A binder for this site on chloroplast translation initiation factor IF-1, from Chlorophyceae, faced a mixed chemical problem. The target's strands presented greasy side chains, including Val36, Met38, Leu55, Val59 and Leu86. The neighbouring loops mixed Pro88, Tyr89 and Leu91 with charged residues such as Lys33, Lys34 and Glu56, which are costly to shield from water without a partner.

The target sequence: MNQLKKSFSPTEGKKDQNNLINDPQKNKQKKQKKLVDMEGLVTHNLSNGKFRLKLENGVEVIGHLSGKIRQNRIKIVVGDKVTVELSPYDLTKGRITYRHR

The starting design, a nanobody: QVQLQESGGGLVQAGGSLRLSCAASGRTSSILFMGWFRQAPGKEREFVATVMRSGDFTVYADFVKGRFTLSRDNAKNMVYLQMNSLKPEDTAVYYCGALVSLTRAVSPSDYSYWGQGTQVTVSS

A model of the two together, with the target as the first chain:
Amino acid sequence: MNQLKKSFSPTEGKKDQNNLINDPQKNKQKKQKKLVDMEGLVTHNLSNGKFRLKLENGVEVIGHLSGKIRQNRIKIVVGDKVTVELSPYDLTKGRITYRHR
Amino acid sequence: QVQLQESGGGLVQAGGSLRLSCAASGRTSSILFMGWFRQAPGKEREFVATVMRSGDFTVYADFVKGRFTLSRDNAKNMVYLQMNSLKPEDTAVYYCGALVSLTRAVSPSDYSYWGQGTQVTVSS
């Protein structure tokens, strides 16, 4: 069964590649899916802006730096507590959007 | 370890409404998402709606188009599916599921715990 038959086609997903910096929430981009925010601890630096994170429930995911984190030149290191934005369609990968201090 | 109990199914005319309930018990702290899936005869179980338990985040299948509303009561470990404007194609057994691993919240194959299901029949 494809419960997402047409909803997550590359056509609808392609709008995300614009990465509008002044769009603080993705629900305005005609994306019908809400993203999930979770907190995690950075456990490994995997290069290319990727990090392994251990989430509050103990599950590990791969996080990628958000454009906002990159634009502000925020350094992410092992041991940092971060907010990661996850898609309910693939919770194994996330976007790091905030470093807690 | 997690037990789920659905209720609220029944027979309803097209255009009508039903409210489904799901009660979770046992190791409810392990639940990341609670959701509703449905299965018509001869078809695979399909995603309807799911909600994150530790945050306020709800996802609906596209066919819902605002007709169904998922809500929760964390104090009672309950989720509710308000189904309005029902159509004959909504006829199915509706299952409550619990996701305890961070995989795909909209995929039935990733849910580890299921209720026994409640029949919803929408007559034309």
């Amino acid at each position: 069964m494809n419960q997402l038959k047409k909803s997550f086609s590359p056509t609808e997903g392609k709008k995300d590649q614009n990465n509008l910096i002044n769009d603080p929430q993705k629900n305005k981009q005609k994306k019908q899916k809400k993203l999930v925010d979770m907190e995690g601890l950075v456990t490994h630096n995997l290069s290319n802006g990727k990090f392994r994170l251990k989430l509050e429930n103990g599950v590990e995911v791969i996080g990628h730096l958000s454009g906002k984190i990159r634009q502000n030149r925020i350094k992410i290191v092992v041991g940092d507590k971060v907010t990661v934005e996850l898609s309910p369609y693939d919770l194994t990968k996330g976007r790091i959007t905030y470093r807690h201090r | 370890q997690v037990q789920l109990q659905e209720s609220g199914g029944g027979l309803v005319q097209a255009g009508g409404s039903l409210r489904l309930s799901c009660a979770a018990s046992g190791r409810t702290s392990s639940i990341l998402f609670m959701g509703w899936f449905r299965q018509a005869p001869g078809k695979e179980r399909e995603f309807v709606a799911t909600v994150m338990r530790s945050g306020d985040f709800t996802v609906y299948a596209d066919f819902v188009k605002g007709r169904f509303t998922l809500s929760r009561d964390n104090a009672k470990n309950m989720v509710y599916l308000q189904m309005n404007s029902l159509k004959p194609e909504d006829t199915a057994v509706y299952y409550c599921g619990a996701l305890v691993s961070l995989t795909r919240a909209v995929s039935p194959s990733d849910y580890s715990y299921w209720g026994q299901g409640t029949q919803v029949t929408v007559s034309s």

Residues are numbered sequentially along each chain, with no antibody numbering scheme. All structures and binding outcomes here were predicted by computer, not measured.

At the start, the binder's CDR3 set Leu102 among the target's hydrophobic side chains, while Thr103 and Ala105 made backbone hydrogen bonds to target Leu91 and Pro88. In CDR2, Phe57 lay against target Lys34, Leu35, Val36 and Pro88. Each mutant was built on the best design so far, called the reference, and compared with it.

Predicted affinity following L99K turned out lower. Leu99, in CDR3, had only grazed target Leu91, and the lysine mutant could not be placed with confidence. A charge beside a greasy patch may have been unwelcome, though so faint a contact explained little.

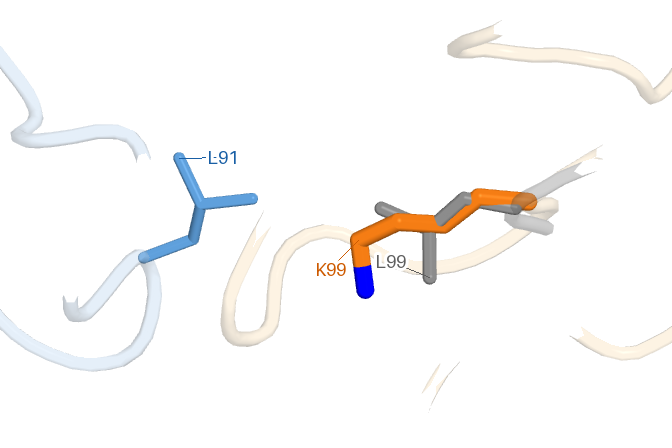
L99K laid onto the earlier pose near target Leu91, with the old side chain gray, the new one orange and target residues blue. Only one of the repeated predictions is pictured each time, with dashes for its possible hydrogen bonds; a bond that most other predictions lack is treated as absent in the text.

For the CDR3 pair V106F and S107R, the computed result was a loss relative to the reference. Val106 had rested on target Tyr89, while Ser107 had no lasting contact. Both replacements were bulkier, but without a reliable pose neither could be singled out.

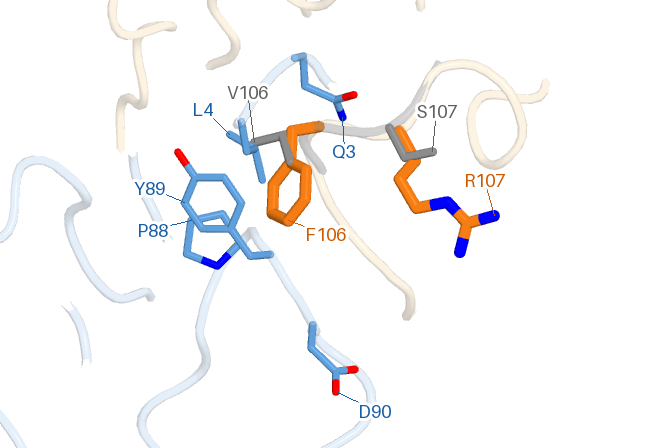
V106F and S107R laid onto the earlier pose, near target Pro88, Tyr89 and Asp90.

With L102F in place, the binder was predicted to outbind the reference. Leu102 had touched target Met38, Leu55, Val59, Leu86 and Leu91, and phenylalanine kept them all and reached Val61. The broader ring probably filled this hydrophobic patch more fully. As the pose shifted, binder Phe33 met target Leu91 and binder Leu32 drew away from target Asn57. This mutant became the reference.

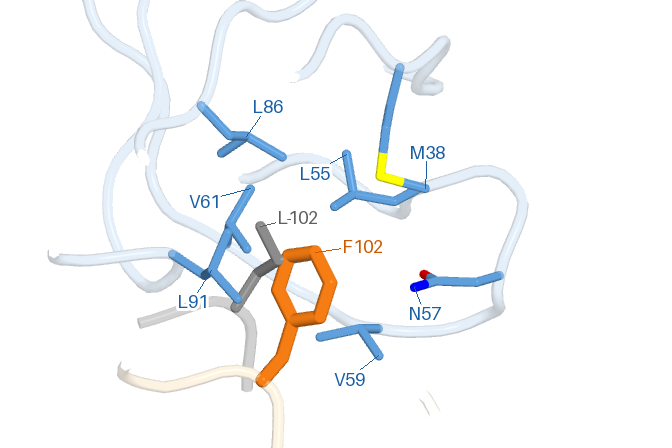
L102F among target Met38, Leu55, Val59, Val61, Leu86 and Leu91.

Modelled affinity fell after F102L and T103S. In a shifted pose, the restored leucine missed target Met38 and Leu86, while Ser103 kept threonine's backbone bond to target Leu91. That suggested the missing ring was the main cost, in line with the previous mutant.

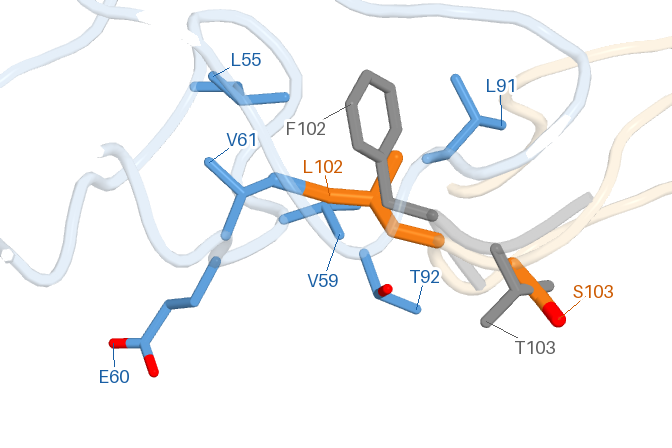
F102L and T103S near target Leu55, Val59 and Leu91, with the old binder laid onto the new pose.

Combining V59G with F102V gave a large predicted loss. The binder's Val59, in CDR2, had leaned on target Pro88, and Phe102 had covered the hydrophobic patch. Both mutations removed nonpolar surface, and no dependable pose emerged.

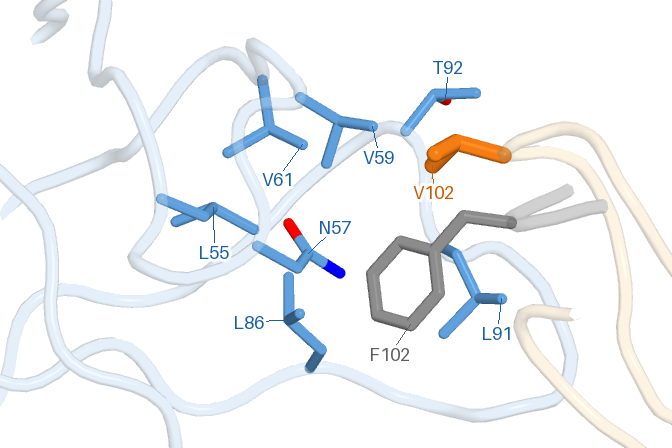
F102V with target Leu55, Val59, Val61, Leu86 and Leu91.

Carrying L32F and V100I, the binder appeared in the calculations to outbind the reference by a wide margin. In CDR1, Leu32 had merely brushed target Asn57, whereas Phe32 settled on target Val59, plausibly extending the hydrophobic cover. Position 100 in CDR3 made no steady contact either way, though it could have helped indirectly. Binder Val106 gained a backbone bond to target Pro88, and Phe102 lost touch with target Val61. Both mutations were carried forward.

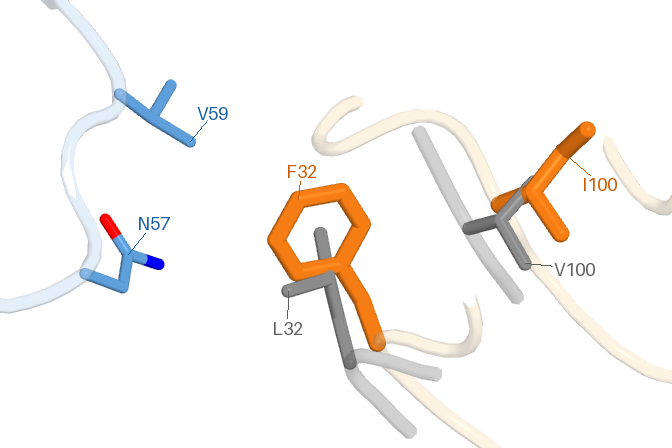
L32F and V100I, with target Asn57 and Val59.

Expected affinity following F102Q and A105K was far lower. Glutamine put a polar amide where Phe102 had met only hydrocarbon and sulfur. Lysine put a long, charged chain where little Ala105 had nestled against target Pro88. Either could have spoiled the fit, and the complex was too uncertain to tell.

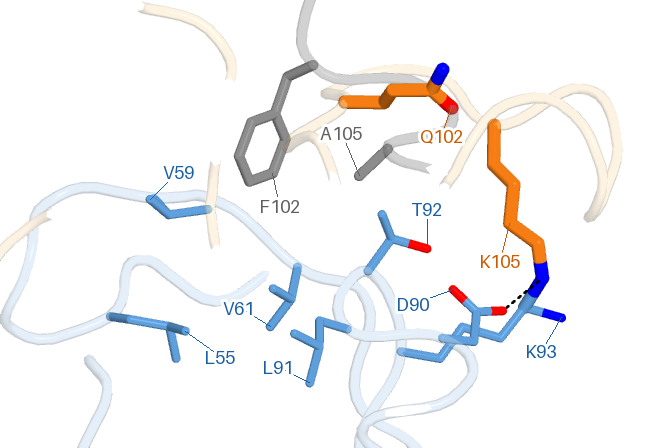
F102Q and A105K near target Leu55, Val59, Asp90, Leu91 and Lys93.

For F57Y with T103N, the prediction was a heavy loss against the reference. Phe57 had spanned target Lys34, Leu35, Val36 and Pro88, and Thr103 had bonded through its backbone to target Leu91. The added hydroxyl may have lacked room or a partner, or asparagine may have altered the loop's shape. With no trustworthy pose, both remained guesses.

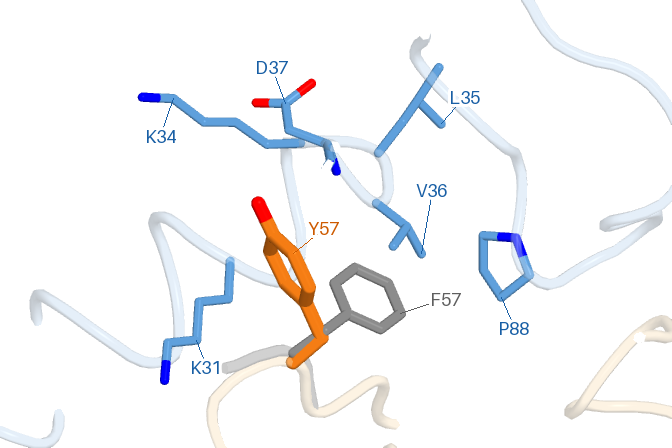
F57Y laid onto the earlier pose beside target Lys34, Leu35, Val36 and Pro88.

With F32H and R104L, the modelled binder fell far short of the reference. Phe32 had sat on target Val59, but the smaller, more polar histidine only skimmed it and Asn57. In CDR3, Arg104 had lain against target Tyr89, whose ring can suit both its long chain and its charge; leucine hardly reached Pro88, Tyr89 or Asp90. The backbone bond from binder Val106 to target Pro88 also disappeared.

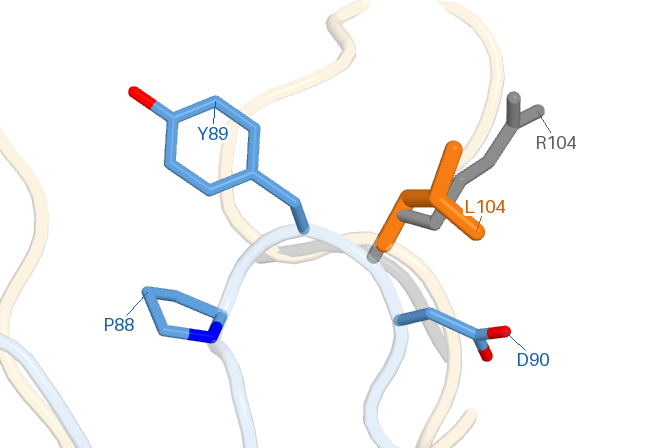
R104L beside target Pro88, Tyr89 and Asp90.

Predicted affinity rose following G55K and S101R. Gly55, in CDR2, had offered no steady contact. In a shifted pose, Lys55 lay along target Met38, hydrogen-bonded to the backbone of Asp37 and formed a salt bridge with Glu56. Lysine's greasy stem and charged tip seemed well matched to this edge of the patch, although the mutation was never tested alone. Position 101 in CDR3 stayed out of regular contact, and binder Val106 lost its backbone bond to target Pro88. The pair entered the reference.

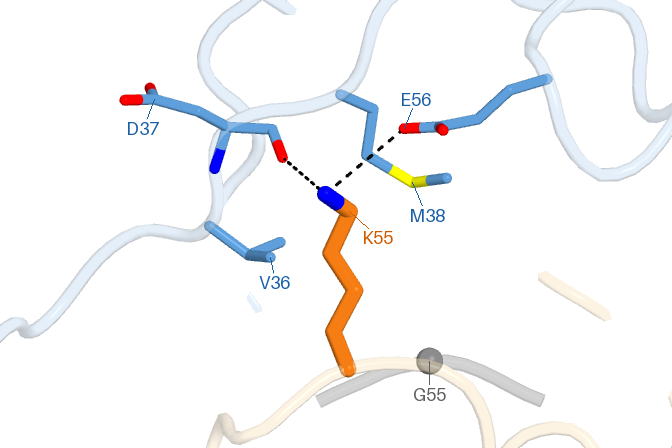
G55K with target Val36, Asp37, Met38 and Glu56.

F102V on its own produced a large computed loss. The pose moved, and valine kept only target Val59 and Leu91, giving up Met38, Leu55 and Leu86. Binder Phe32 picked up target Leu91, evidently without making up the difference. Being hydrophobic was apparently not enough at position 102, which also needed reach.

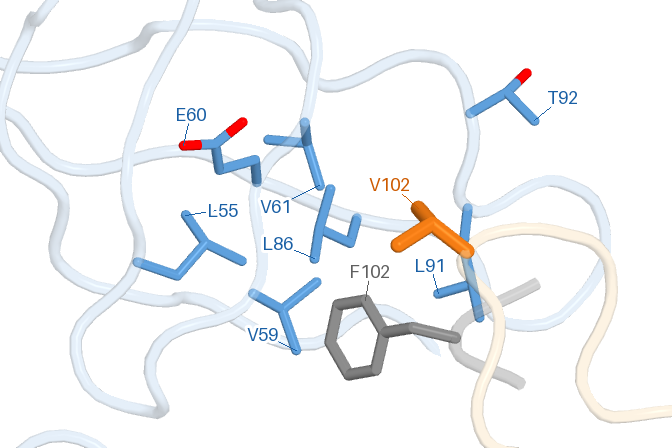
F102V with target Leu55, Val59, Leu86 and Leu91.

With F57I and A105I, the binder was predicted to underperform the reference badly. Phe57 had by then stretched across target Lys33 to Val36 and Pro88, but isoleucine held only Val36. Ile105 preserved alanine's contact and backbone bond with target Pro88 and added Leu91, while the shifted pose pulled binder Val59 off Pro88. The missing ring was a likely cause, though extra bulk at 105 may have contributed.

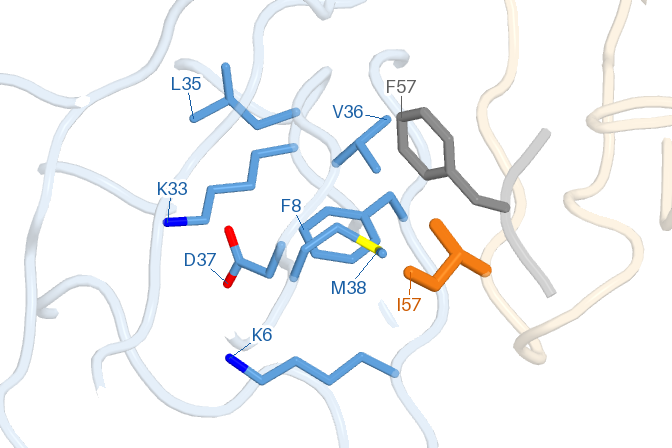
F57I near target Lys33, Leu35 and Val36.

Computed affinity after F57E and F102Y was much lower. Glu57 formed a salt bridge with target Lys33, but of the ring's other partners it kept only Val36, and it sat near the like charge of Asp37. Tyr102 covered much the same target patch as phenylalanine, trading Met38 for Val61. In the altered pose, binder Asp62 paired with target Lys34 and binder Lys55 left target Met38. The new salt bridges seemingly could not repay the lost packing.

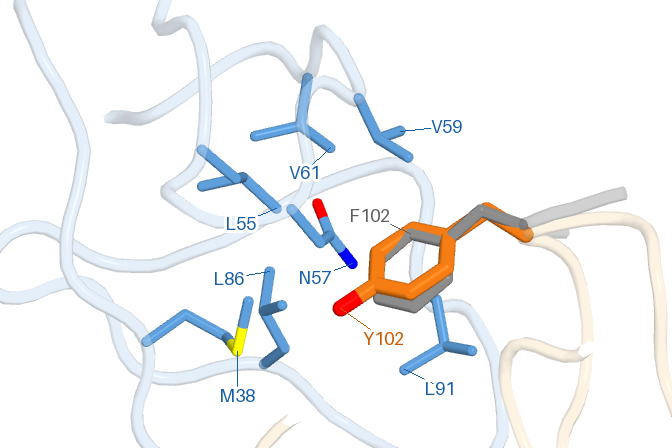
F102Y among target Met38, Leu55, Val59, Val61, Leu86 and Leu91.

The F33I and F57R mutant showed a steep predicted loss. Phe33, in CDR1, had pressed on target Leu91, whereas isoleucine scarcely touched it or Leu35. Arg57 retained only target Val36, perhaps a poor fit beside the target's lysines. The binder shifted toward Val36, its Met52 and Phe102 both left target Met38, and its Lys55 lost the bond to target Asp37.

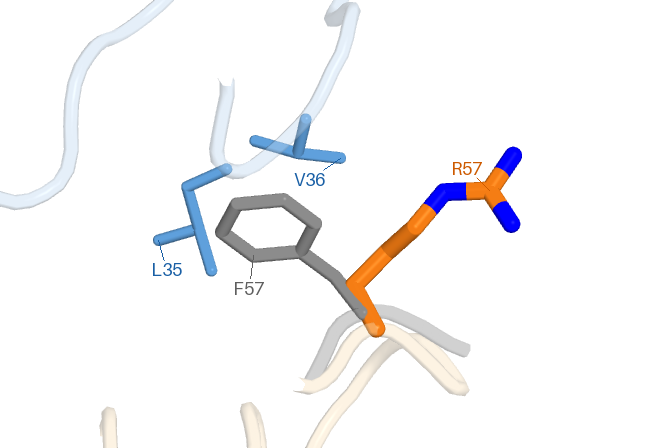
F57R near target Leu35 and Val36, with the old binder laid onto the new pose.

With T58L and T103M in place, the binder was expected to roughly match the reference, which stayed unchanged. In CDR2, Thr58 had just brushed target Lys33, while Leu58 met target Ile21 and made a backbone hydrogen bond to Gln32. Met103 kept the backbone bond to target Leu91, which does not require a particular side chain. As the pose shifted, binder Lys55 traded target Met38 for Val36. More contacts brought no clear benefit.

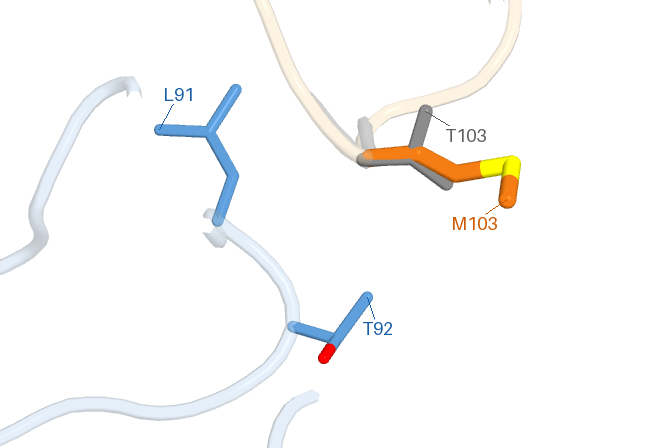
T103M near target Leu91 and Thr92, with the old binder laid onto the new pose.

Modelled affinity dropped sharply following T58P and F102H. Proline lost threonine's faint contact with target Lys33 and may have strained CDR2. In a changed pose, His102 touched target Val59 and Val61 and bonded to the backbone of Glu60, but abandoned Met38, Leu55, Leu86 and Leu91. A polar ring seemed a poor substitute on this patch.

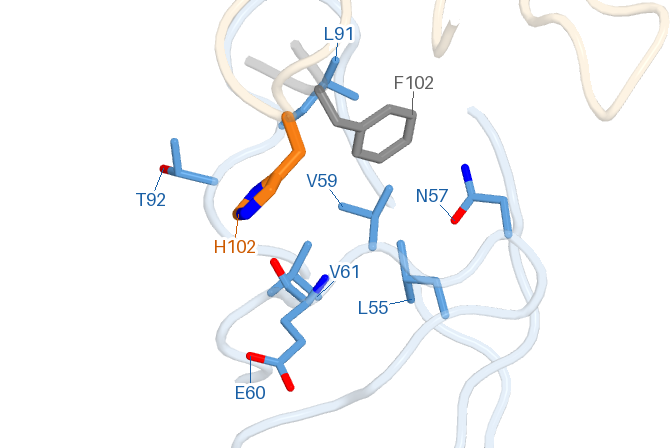
F102H near target Leu55, Val59, Glu60, Val61 and Leu91.

For F57I with F102V, the prediction was a large loss relative to the reference. Ile57 again held only target Val36, and Val102 reached only target Val59, Val61 and Leu91. With the shift in pose, binder Phe32 gained target Leu91 and binder Val106 left target Pro88. F102V had already been very costly alone, so the share owed to F57I was unclear.

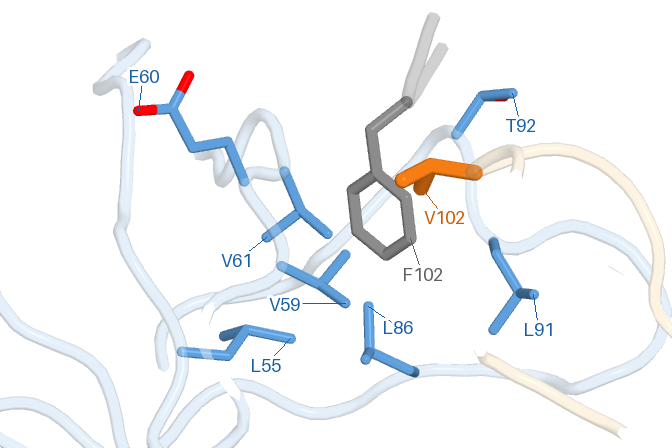
F102V near target Leu55, Val59, Val61, Leu86 and Leu91.

The best design overall carried L32F, G55K, V100I, S101R and L102F. It had a confidently modelled interface and was predicted to bind far better than the start.

Its sequence: QVQLQESGGGLVQAGGSLRLSCAASGRTSSIFFMGWFRQAPGKEREFVATVMRSKDFTVYADFVKGRFTLSRDNAKNMVYLQMNSLKPEDTAVYYCGALIRFTRAVSPSDYSYWGQGTQVTVSS

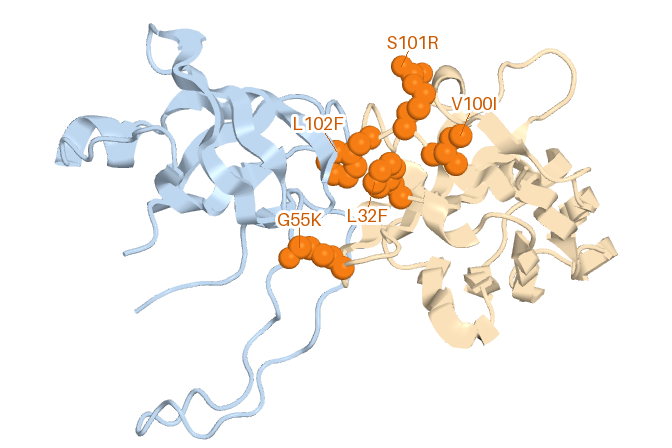
The whole final complex, with the target pale blue, the binder pale orange and side chains that differ from the start as orange spheres.

The predictions favored a large, nonpolar ring at binder position 102, covering target Met38, Leu55, Val59, Leu86 and Leu91. This was the firmest lesson, since single mutations showed phenylalanine ahead of both leucine and valine. They also favored keeping Phe57 across target Lys33 to Val36 and Pro88, with Phe32 on target Val59 and Phe33 on target Leu91, though that evidence came from paired mutations.

Around this core, the favored design placed lysine at 55, within reach of target Glu56 and the Asp37 backbone, and Arg104 against target Tyr89. It also preserved the backbone bonds from positions 103 and 105 to target Leu91 and Pro88. Positions 58 and 103 appeared to allow some side-chain freedom. The predictions argued against lysine at 99, against small or polar side chains at 102, and against giving up the phenylalanine at 57, even in exchange for a salt bridge.